The target is a DUF1844 domain-containing protein from Actinomycetota.

Target sequence: MAEGAVPTEQELLESLDRIGVADVLVQALATTASIGFRRVSADTRDLPQVRLAIEALRALEPVLRESGADEAVVRDLEQARMNLQLAYAKAVTEHEQQPSDDGV

Starting minibinder sequence: SSNEVAEEAAETWKEKAKTSKGEAKVFALFMEALLKVFLDREESVKVFDKVAEMLKNKPGIRDLAYLQFIRLIYAQGDKKTALKLLDRMIKQ

Folding the sequences together gives this model.
């Protein structure tokens, strides 16, 4: 009776074995998105890396959705991708408008 | 500011975490912590400590989060912080 209220070491180890592909993908895509936001920022801009992050998010979000990942997590990740796409578009426009940096 | 996009994103996740529960809250805090690695390393670690505490009953998932976070810090050149966090992960 009392033994059943506290998980055994075996029960804890079995919990660890439940890591799925979705768990790995969620964390990897979170990291991918954060790198994208870093690389779209003017100080550390690397637009090819931003585009790669956007493409990876777009390709793998359907896999996450079908995996049964938490719906709110998937939606929030999709929103992050869309925000990154908006920031990317603004960054491209800034290059086309010829910033005044040469005036220094 | 040249980091305005990353800063705004980090603040958005911070606010989203306040109104989220369960896995969505953990995810929002994790996003805030990851973005803050580039902005404010000390605050990033404090936010990550909240993520780790929320995952204390899911040690496999917690260890995955630690390793992703540690790799990003290490990639930024802060090997000392990365090693301290690795030690923390192992001793918890």
């Amino acid at each position: 009776m009392a033994e059943g209220a506290v998980p055994t070491e075996q029960e804890l180890l079995e919990s660890l074995d439940r890591i799925g592909v979705a768990d790995v993908l969620v964390q990897a895509l979170a990291t991918t998105a954060s790198i994208g936001f870093r690389r779209v920022s003017a100080d550390t801009r690397d637009l090819p890396q931003v585009r790669l992050a956007i493409e990876a998010l777009r390709a793998l979000e359907p896999v996450l959705r079908e995996s049964g990942a938490d719906e709110a997590v998937v939606r929030d990740l999709e929103q992050a991708r869309m925000n990154l796409q908006l920031a990317y578009a603004k960054a491209v426009t800034e290059h086309e408008q010829q910033p005044s940096d040469d005036g220094v | 500011s040249s980091n305005e996009v990353a800063e705004e994103a980090a603040e958005t996740w911070k606010e989203k975490a306040k109104t989220s529960k369960g896995e969505a809250k953990v995810f929002a805090l994790f996003m805030e912590a990851l973005l803050k690695v580039f902005l404010d390393r000390e605050e990033s670690v404090k936010v990550f400590d909240k993520v780790a505490e929320m995952l204390k009953n899911k040690p496999g998932i917690r260890d995955l989060a630690y390793l992703q976070f540690i790799r990003l810090i290490y990639a930024q050149g802060d090997k000392k912080t990365a090693l301290k966090l690795l030690d923390r992960m192992i001793k918890q």

All structures and binding outcomes here are computed predictions, not measurements.

The first variant changes binder alanine 9, which rests against target Phe37 from helix 1, to leucine. It is predicted to bind far less strongly than the starting design, which remains the running best. No reliable placement on the target emerges, so there are no new contacts to read. The space beside Phe37 may be too tight for leucine.

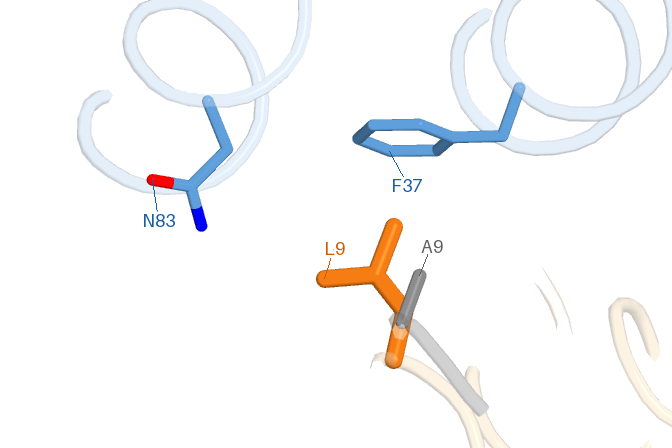
Alanine 9 to leucine near target Phe37 and Asn83, with the old side chain in gray, the new one in orange and target residues in blue. Only one of the repeated predictions is pictured each time, with dashes for its possible hydrogen bonds; the text follows the consensus of the predictions, so the two can differ.

In binder helix 4, glutamine 76, which only grazes target Arg38, changes to glutamate. The substitution helps predicted binding and is carried forward. Glu76 makes no consistent target contact in this model, so the contacts do not explain the gain, though its negative charge may attract the nearby arginine.

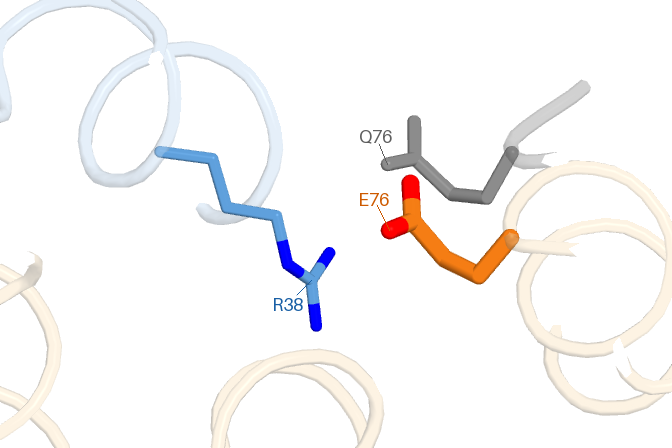
Glutamine 76 to glutamate, with target Arg38.

The next variant changes binder glutamine 68, a helix 4 residue hydrogen-bonded to target Thr31, to histidine. With this substitution, predicted affinity rises, and His68 joins the running best. The histidine keeps the hydrogen bond and lies against target Gln27 and Ala28, while binder Leu72 gains contact with target Thr31. The ring probably offers a broader packing surface while still satisfying a polar partner.

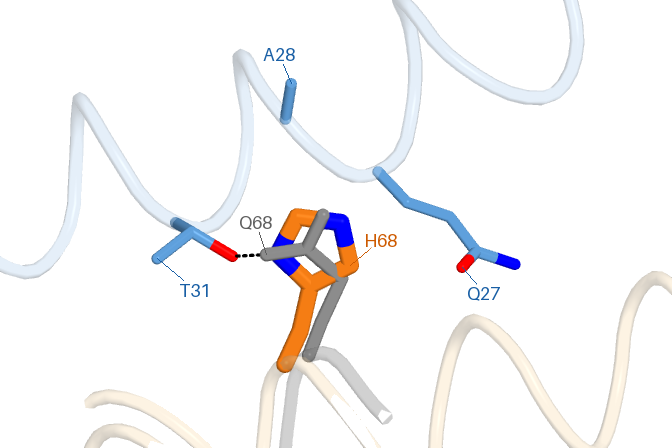
Glutamine 68 to histidine, with target Gln27, Ala28 and Thr31.

Two binder substitutions come together, asparagine 3 to methionine and leucine 72 to alanine. Asn3, in the N-terminal loop, brushes target Ser41 and Asp43, while Leu72 in helix 4 packs against target Thr31 and Ile35. The variant is predicted to bind far less strongly than the running best and is dropped. Met3 stays marginal, and Ala72 has no stable partner. Among other shifts, binder Ser2 loses its backbone hydrogen bond to target Ala42. Lost hydrophobic packing at position 72 is a plausible cause, but neither substitution is tested alone.

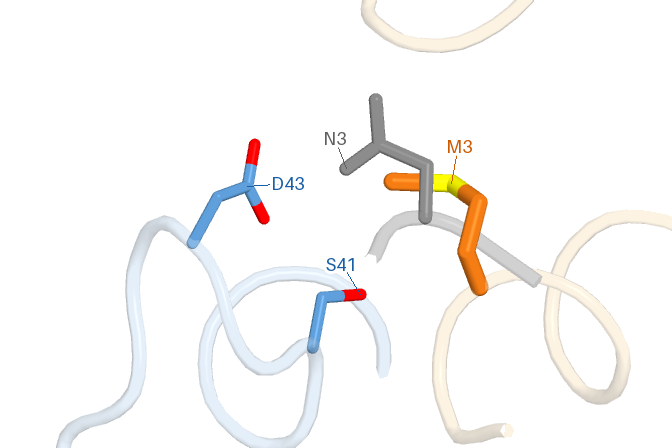
Asparagine 3 to methionine, with target Ser41 and Asp43.

Binder isoleucine 61 changes to arginine. This helix 4 isoleucine leans on target Asp23, and its backbone hydrogen-bonds to target Gln27. The substitution hurts computed binding, so Ile61 stays. Arg61 keeps both contacts and adds a salt bridge to Asp23, which leaves the loss unexplained by contacts. Perhaps the bridge does not repay the cost of ordering and partly desolvating a long, charged side chain.

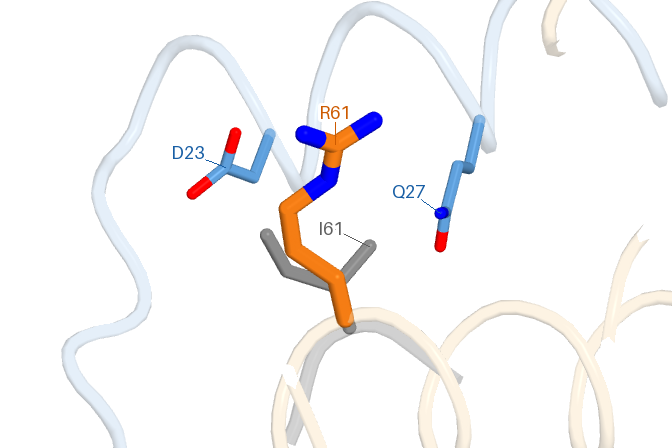
Isoleucine 61 to arginine, with target Asp23 and Gln27.

In binder helix 2, lysine 36, which has no lasting contact with the target, changes to leucine. Predicted affinity holds about steady, and the running best keeps Lys36. The leucine does not engage the target either, which is probably why exchanging a charge for a hydrophobic group matters little.

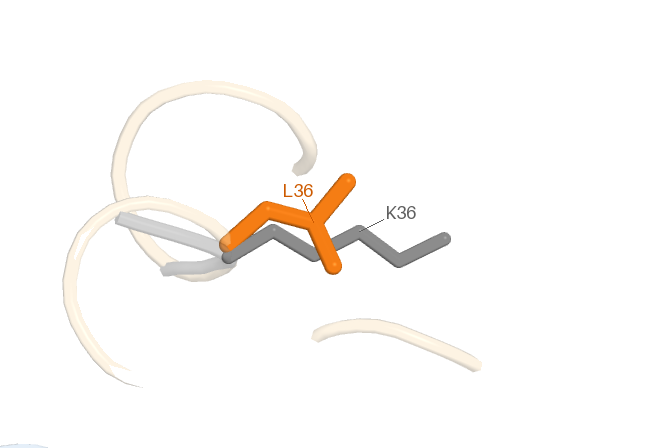
Lysine 36 to leucine, with no target residue near enough to be drawn.

Another variant changes binder serine 2 to tyrosine. From the N-terminal loop, the serine touches target Ala42 and Asp43 and shares a backbone-to-backbone hydrogen bond with Ala42. The variant is expected to bind less strongly than the running best and is set aside. Tyr2 retains only the Asp43 contact. Its bulky ring may keep the two backbones from approaching closely.

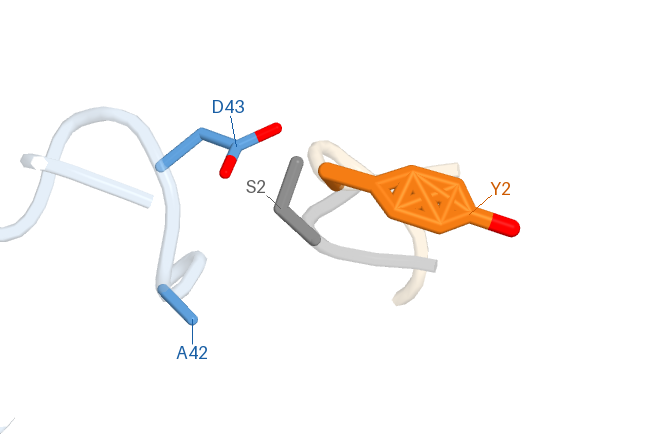
Serine 2 to tyrosine, with target Ala42 and Asp43.

Binder histidine 68, which touches target Gln27 and Ala28 and hydrogen-bonds to target Thr31, changes to alanine. This hurts predicted binding, and His68 remains. Ala68 reaches only Gln27. Binder Leu64 picks up target Ile19 and Asp23, but the backbones of binder Ile61 and Ala65 lose their hydrogen bonds to target Gln27. A methyl group seems too small to seat helix 4 as the ring does.

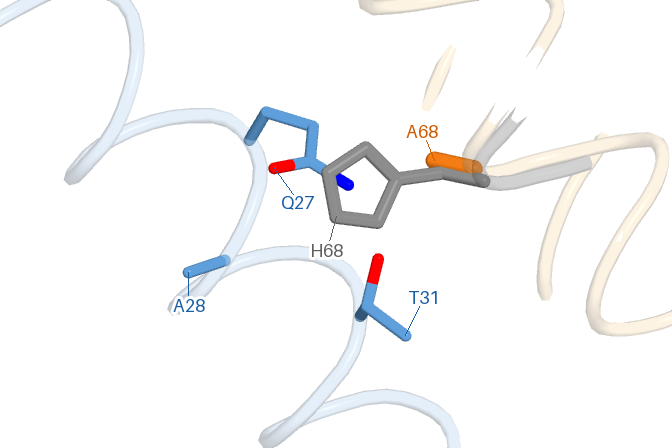
Histidine 68 to alanine, with target Gln27, Ala28 and Thr31.

The next variant changes binder alanine 6 to phenylalanine and glycine 60 to aspartate. Ala6 in helix 1 lightly touches target Phe37 and Ser41, and Gly60 in helix 4 just reaches target Ile19. With both introduced, modelled affinity falls sharply, and neither is kept. Phe6 presses against target Phe37, Arg38 and Ser41, while Asp60 skims target Asp17 and Ile19. Binder Ser2 loses its hydrogen bond to target Ala42, and binder Val5 leaves target Val40. The ring may wedge helix 1 away, or the aspartate may repel target Asp17; the two effects cannot be separated.

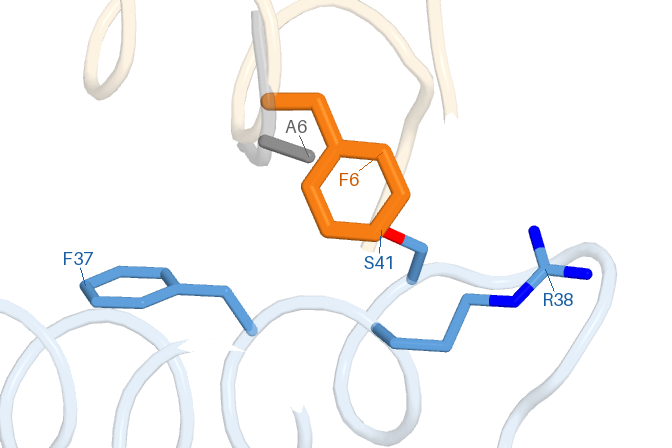
Alanine 6 to phenylalanine, with target Phe37, Arg38 and Ser41.

Binder glutamate 76 changes to isoleucine. In the model of the current running best, the glutamate forms a salt bridge with target Arg38. The variant is predicted to bind far less strongly, so Glu76 stays. Ile76 finds no regular partner, although the backbone of binder Ala6 gains a hydrogen bond to target Ser41. Since glutamate also outperforms neutral glutamine, negative charge is likely what counts here.

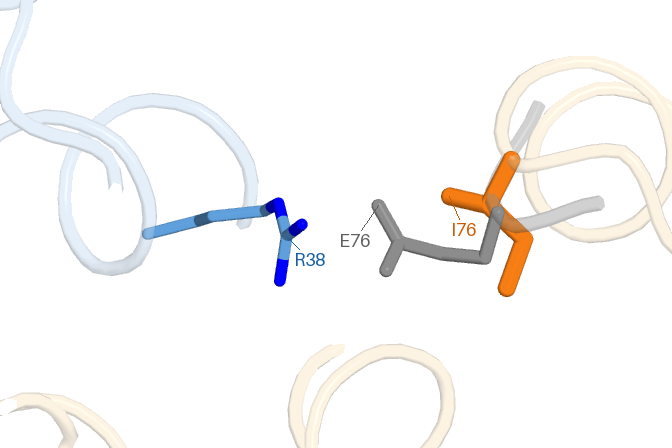
Glutamate 76 to isoleucine, with target Arg38.

Binder helix 1 takes two substitutions, valine 5 to proline and tryptophan 13 to phenylalanine. Val5 contacts target Phe37, Val40 and Ala87, and Trp13 lies against target Asp76. Together they help predicted binding, and both are carried forward. Pro5 keeps target Val40 and Ala87, and Phe13 settles on target Ala80. Binder Ala6 now meets target Phe37, and binder Lys16 hydrogen-bonds to target Gln79, though binder Ser2 loses its bond to target Ala42 and binder Phe27 leaves target Ala30. Proline is often comfortable in a helix's first turn, and the smaller aromatic ring may fit better, but this variant cannot divide the credit.

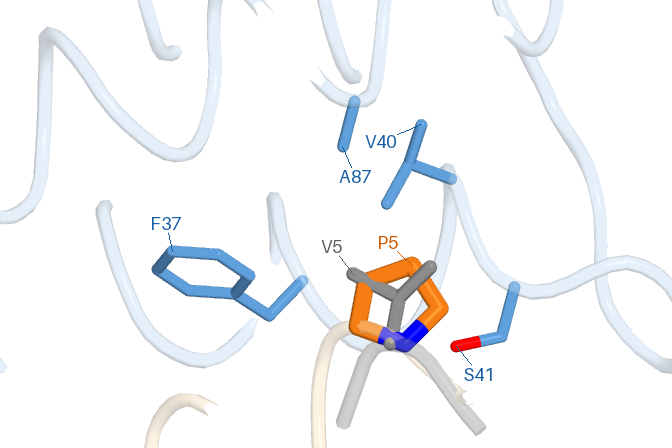
Valine 5 to proline, with target Phe37, Val40, Ser41 and Ala87.

Further along helix 1, binder lysine 16 changes to isoleucine. The lysine packs against target Asp76, forms a salt bridge with it and hydrogen-bonds to target Gln79. With isoleucine introduced, computed affinity falls, and Lys16 is retained. Ile16 still touches Asp76 but can make neither polar interaction, which probably accounts for the loss.

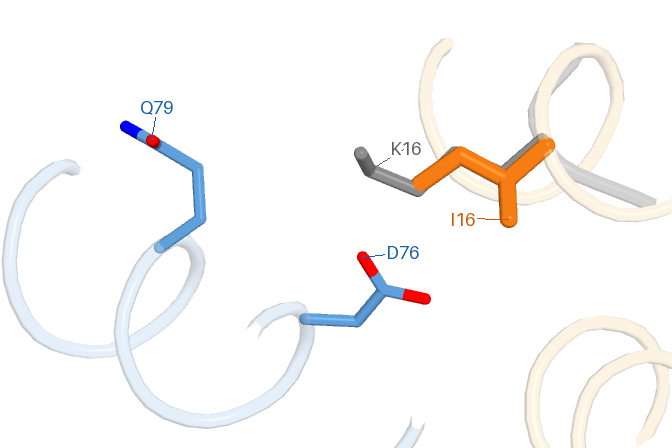
Lysine 16 to isoleucine, with target Asp76 and Gln79.

In binder helix 4, a variant changes phenylalanine 69 to histidine and arginine 71 to alanine. Neither old residue contacts the target consistently. The variant is predicted to bind more strongly than the running best and replaces it. The new residues make no stable target contact either, and binder His68 loses its contact with target Ala28 and its hydrogen bond to target Thr31. The contacts do not explain the gain; either substitution might act through the binder's own fold or charge.

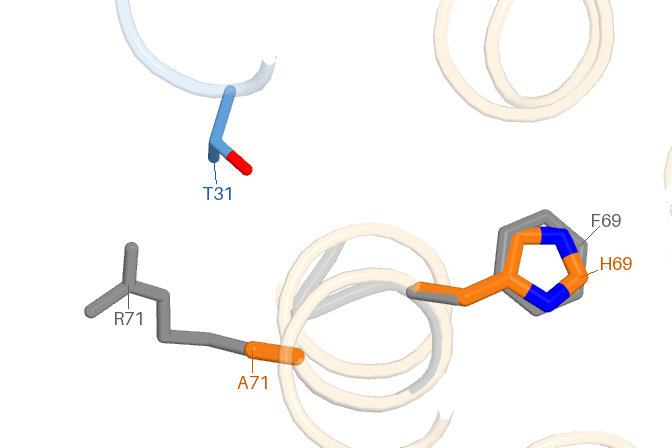
Arginine 71 to alanine and phenylalanine 69 to histidine, with target Thr31.

The next variant changes binder proline 5 to valine and histidine 68 to glutamine, restoring both starting residues. Pro5 here touches target Val40, Ser41 and Ala87, and His68 touches target Gln27 and Thr31. The pair hurts modelled binding and is not kept. Val5 trades target Ser41 for Phe37, while Gln68 hydrogen-bonds to target Thr31 without the ring's packing. Histidine's earlier advantage over glutamine suggests that position 68 contributes, but the share of position 5 is unknown.

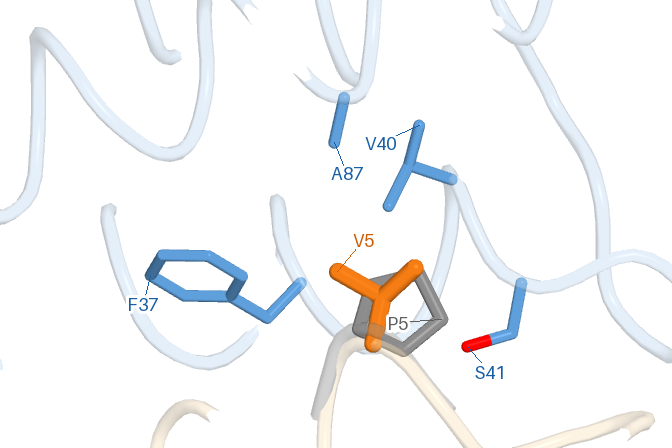
Proline 5 to valine, with target Phe37, Val40, Ser41 and Ala87.

Binder alanine 24, a helix 2 residue in faint contact with target Asp70, Ala72 and Val73, changes to valine. Predicted affinity stays roughly level, and Ala24 remains. Val24 brushes the same residues plus target Asp76, while binder Pro5 slips off target Ser41 and binder Glu23 off target Asp70. This position appears to have spare room but little packing to gain from valine.

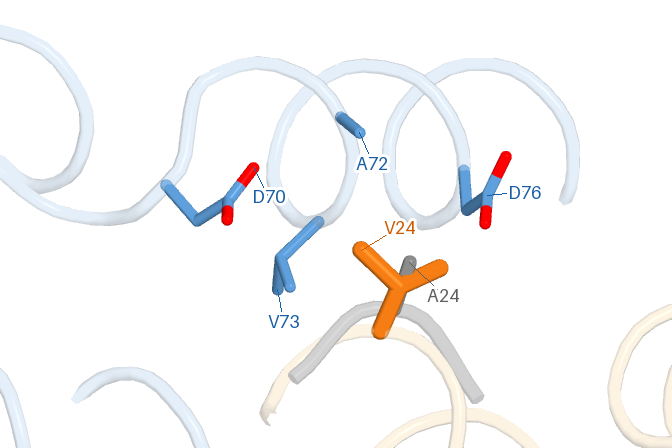
Alanine 24 to valine, with target Asp70, Ala72, Val73 and Asp76.

Binder leucine 64, which sits against target Val24 and Gln27 from helix 4, changes to methionine. The variant is expected to bind about as strongly as the running best, which keeps Leu64. Met64 holds both contacts and adds target Asp23, and binder His68 regains target Ala28 and the hydrogen bond to target Thr31. The cost of ordering a more flexible side chain may offset these additions.

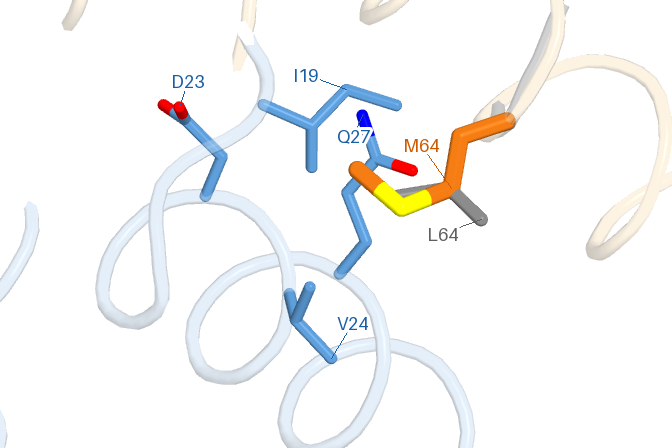
Leucine 64 to methionine, with target Ile19, Asp23, Val24 and Gln27.

Another variant changes binder phenylalanine 27 to methionine and proline 59 to valine. Phe27 in helix 2 nestles among target Val26, Val73, Asp76 and Leu77, and Pro59 in helix 4 meets target Asp17. The pair hurts predicted binding and is dropped. Met27 loses Val26 while keeping the others, and Val59 has no firm target contact. Methionine may fill the hydrophobic patch less fully, or proline may better shape the start of helix 4; neither substitution is isolated.

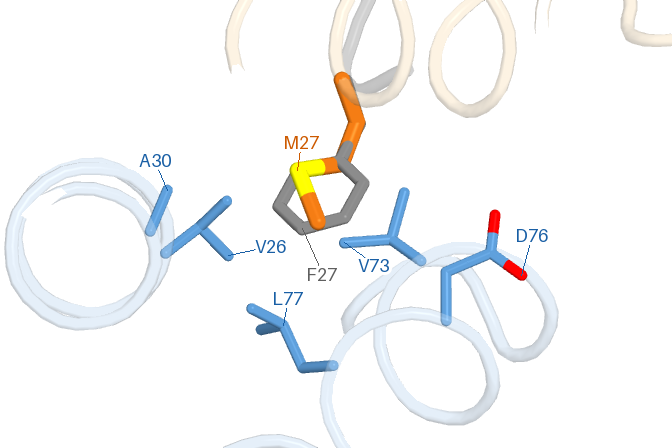
Phenylalanine 27 to methionine, with target Val26, Ala30, Val73, Asp76 and Leu77.

The best design overall carries valine 5 to proline, tryptophan 13 to phenylalanine, glutamine 68 to histidine, phenylalanine 69 to histidine, arginine 71 to alanine and glutamine 76 to glutamate. It is predicted to bind far more strongly than the starting design, and its interface is modelled with confidence.

Final sequence: SSNEPAEEAAETFKEKAKTSKGEAKVFALFMEALLKVFLDREESVKVFDKVAEMLKNKPGIRDLAYLHHIALIYAEGDKKTALKLLDRMIKQ

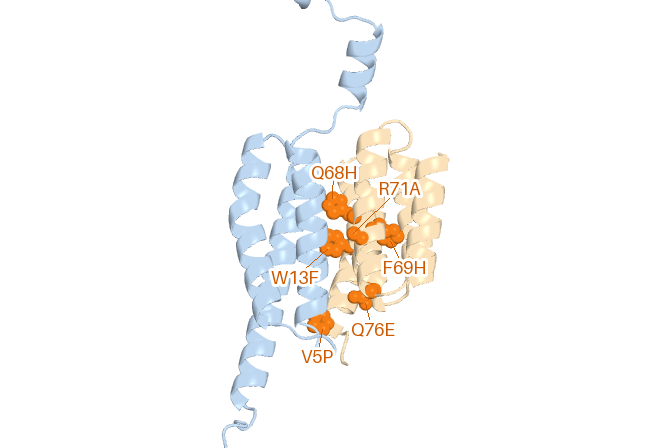
The whole final complex, with the target in pale blue, the binder in pale orange and the side chains that differ from the start as orange spheres.

Against this target, the predictions favor a hydrophobic center flanked by matched charges. Binder helix 2 supplies the center: Phe27 meets target Val26, Val73 and Leu77, while binder Phe30, Met31, Leu34, Leu35 and Phe38, which are never varied, line the target helix from Gln27 to Arg38. The clearest charge preferences are an acidic residue at binder position 76, facing target Arg38, and lysine at binder position 16, facing target Asp76 and Gln79.

On binder helix 4, the predictions favor histidine at 68 against target Gln27 and Thr31, isoleucine over arginine at 61, and either leucine or methionine at 64. Near the binder's N-terminus they favor small residues, Ser2 beside target Ala42 and Ala9 beside target Phe37. Support for binder Pro5, Ala6, Phe13, Phe27, Pro59, Gly60, His69, Ala71 and Leu72 comes only from paired substitutions and is less certain. The changes to avoid, by these predictions, are bulk at binder positions 2 and 9, hydrophobic replacements for the charges at 16 and 76, and trimming the side chain at 68 or, probably, 72.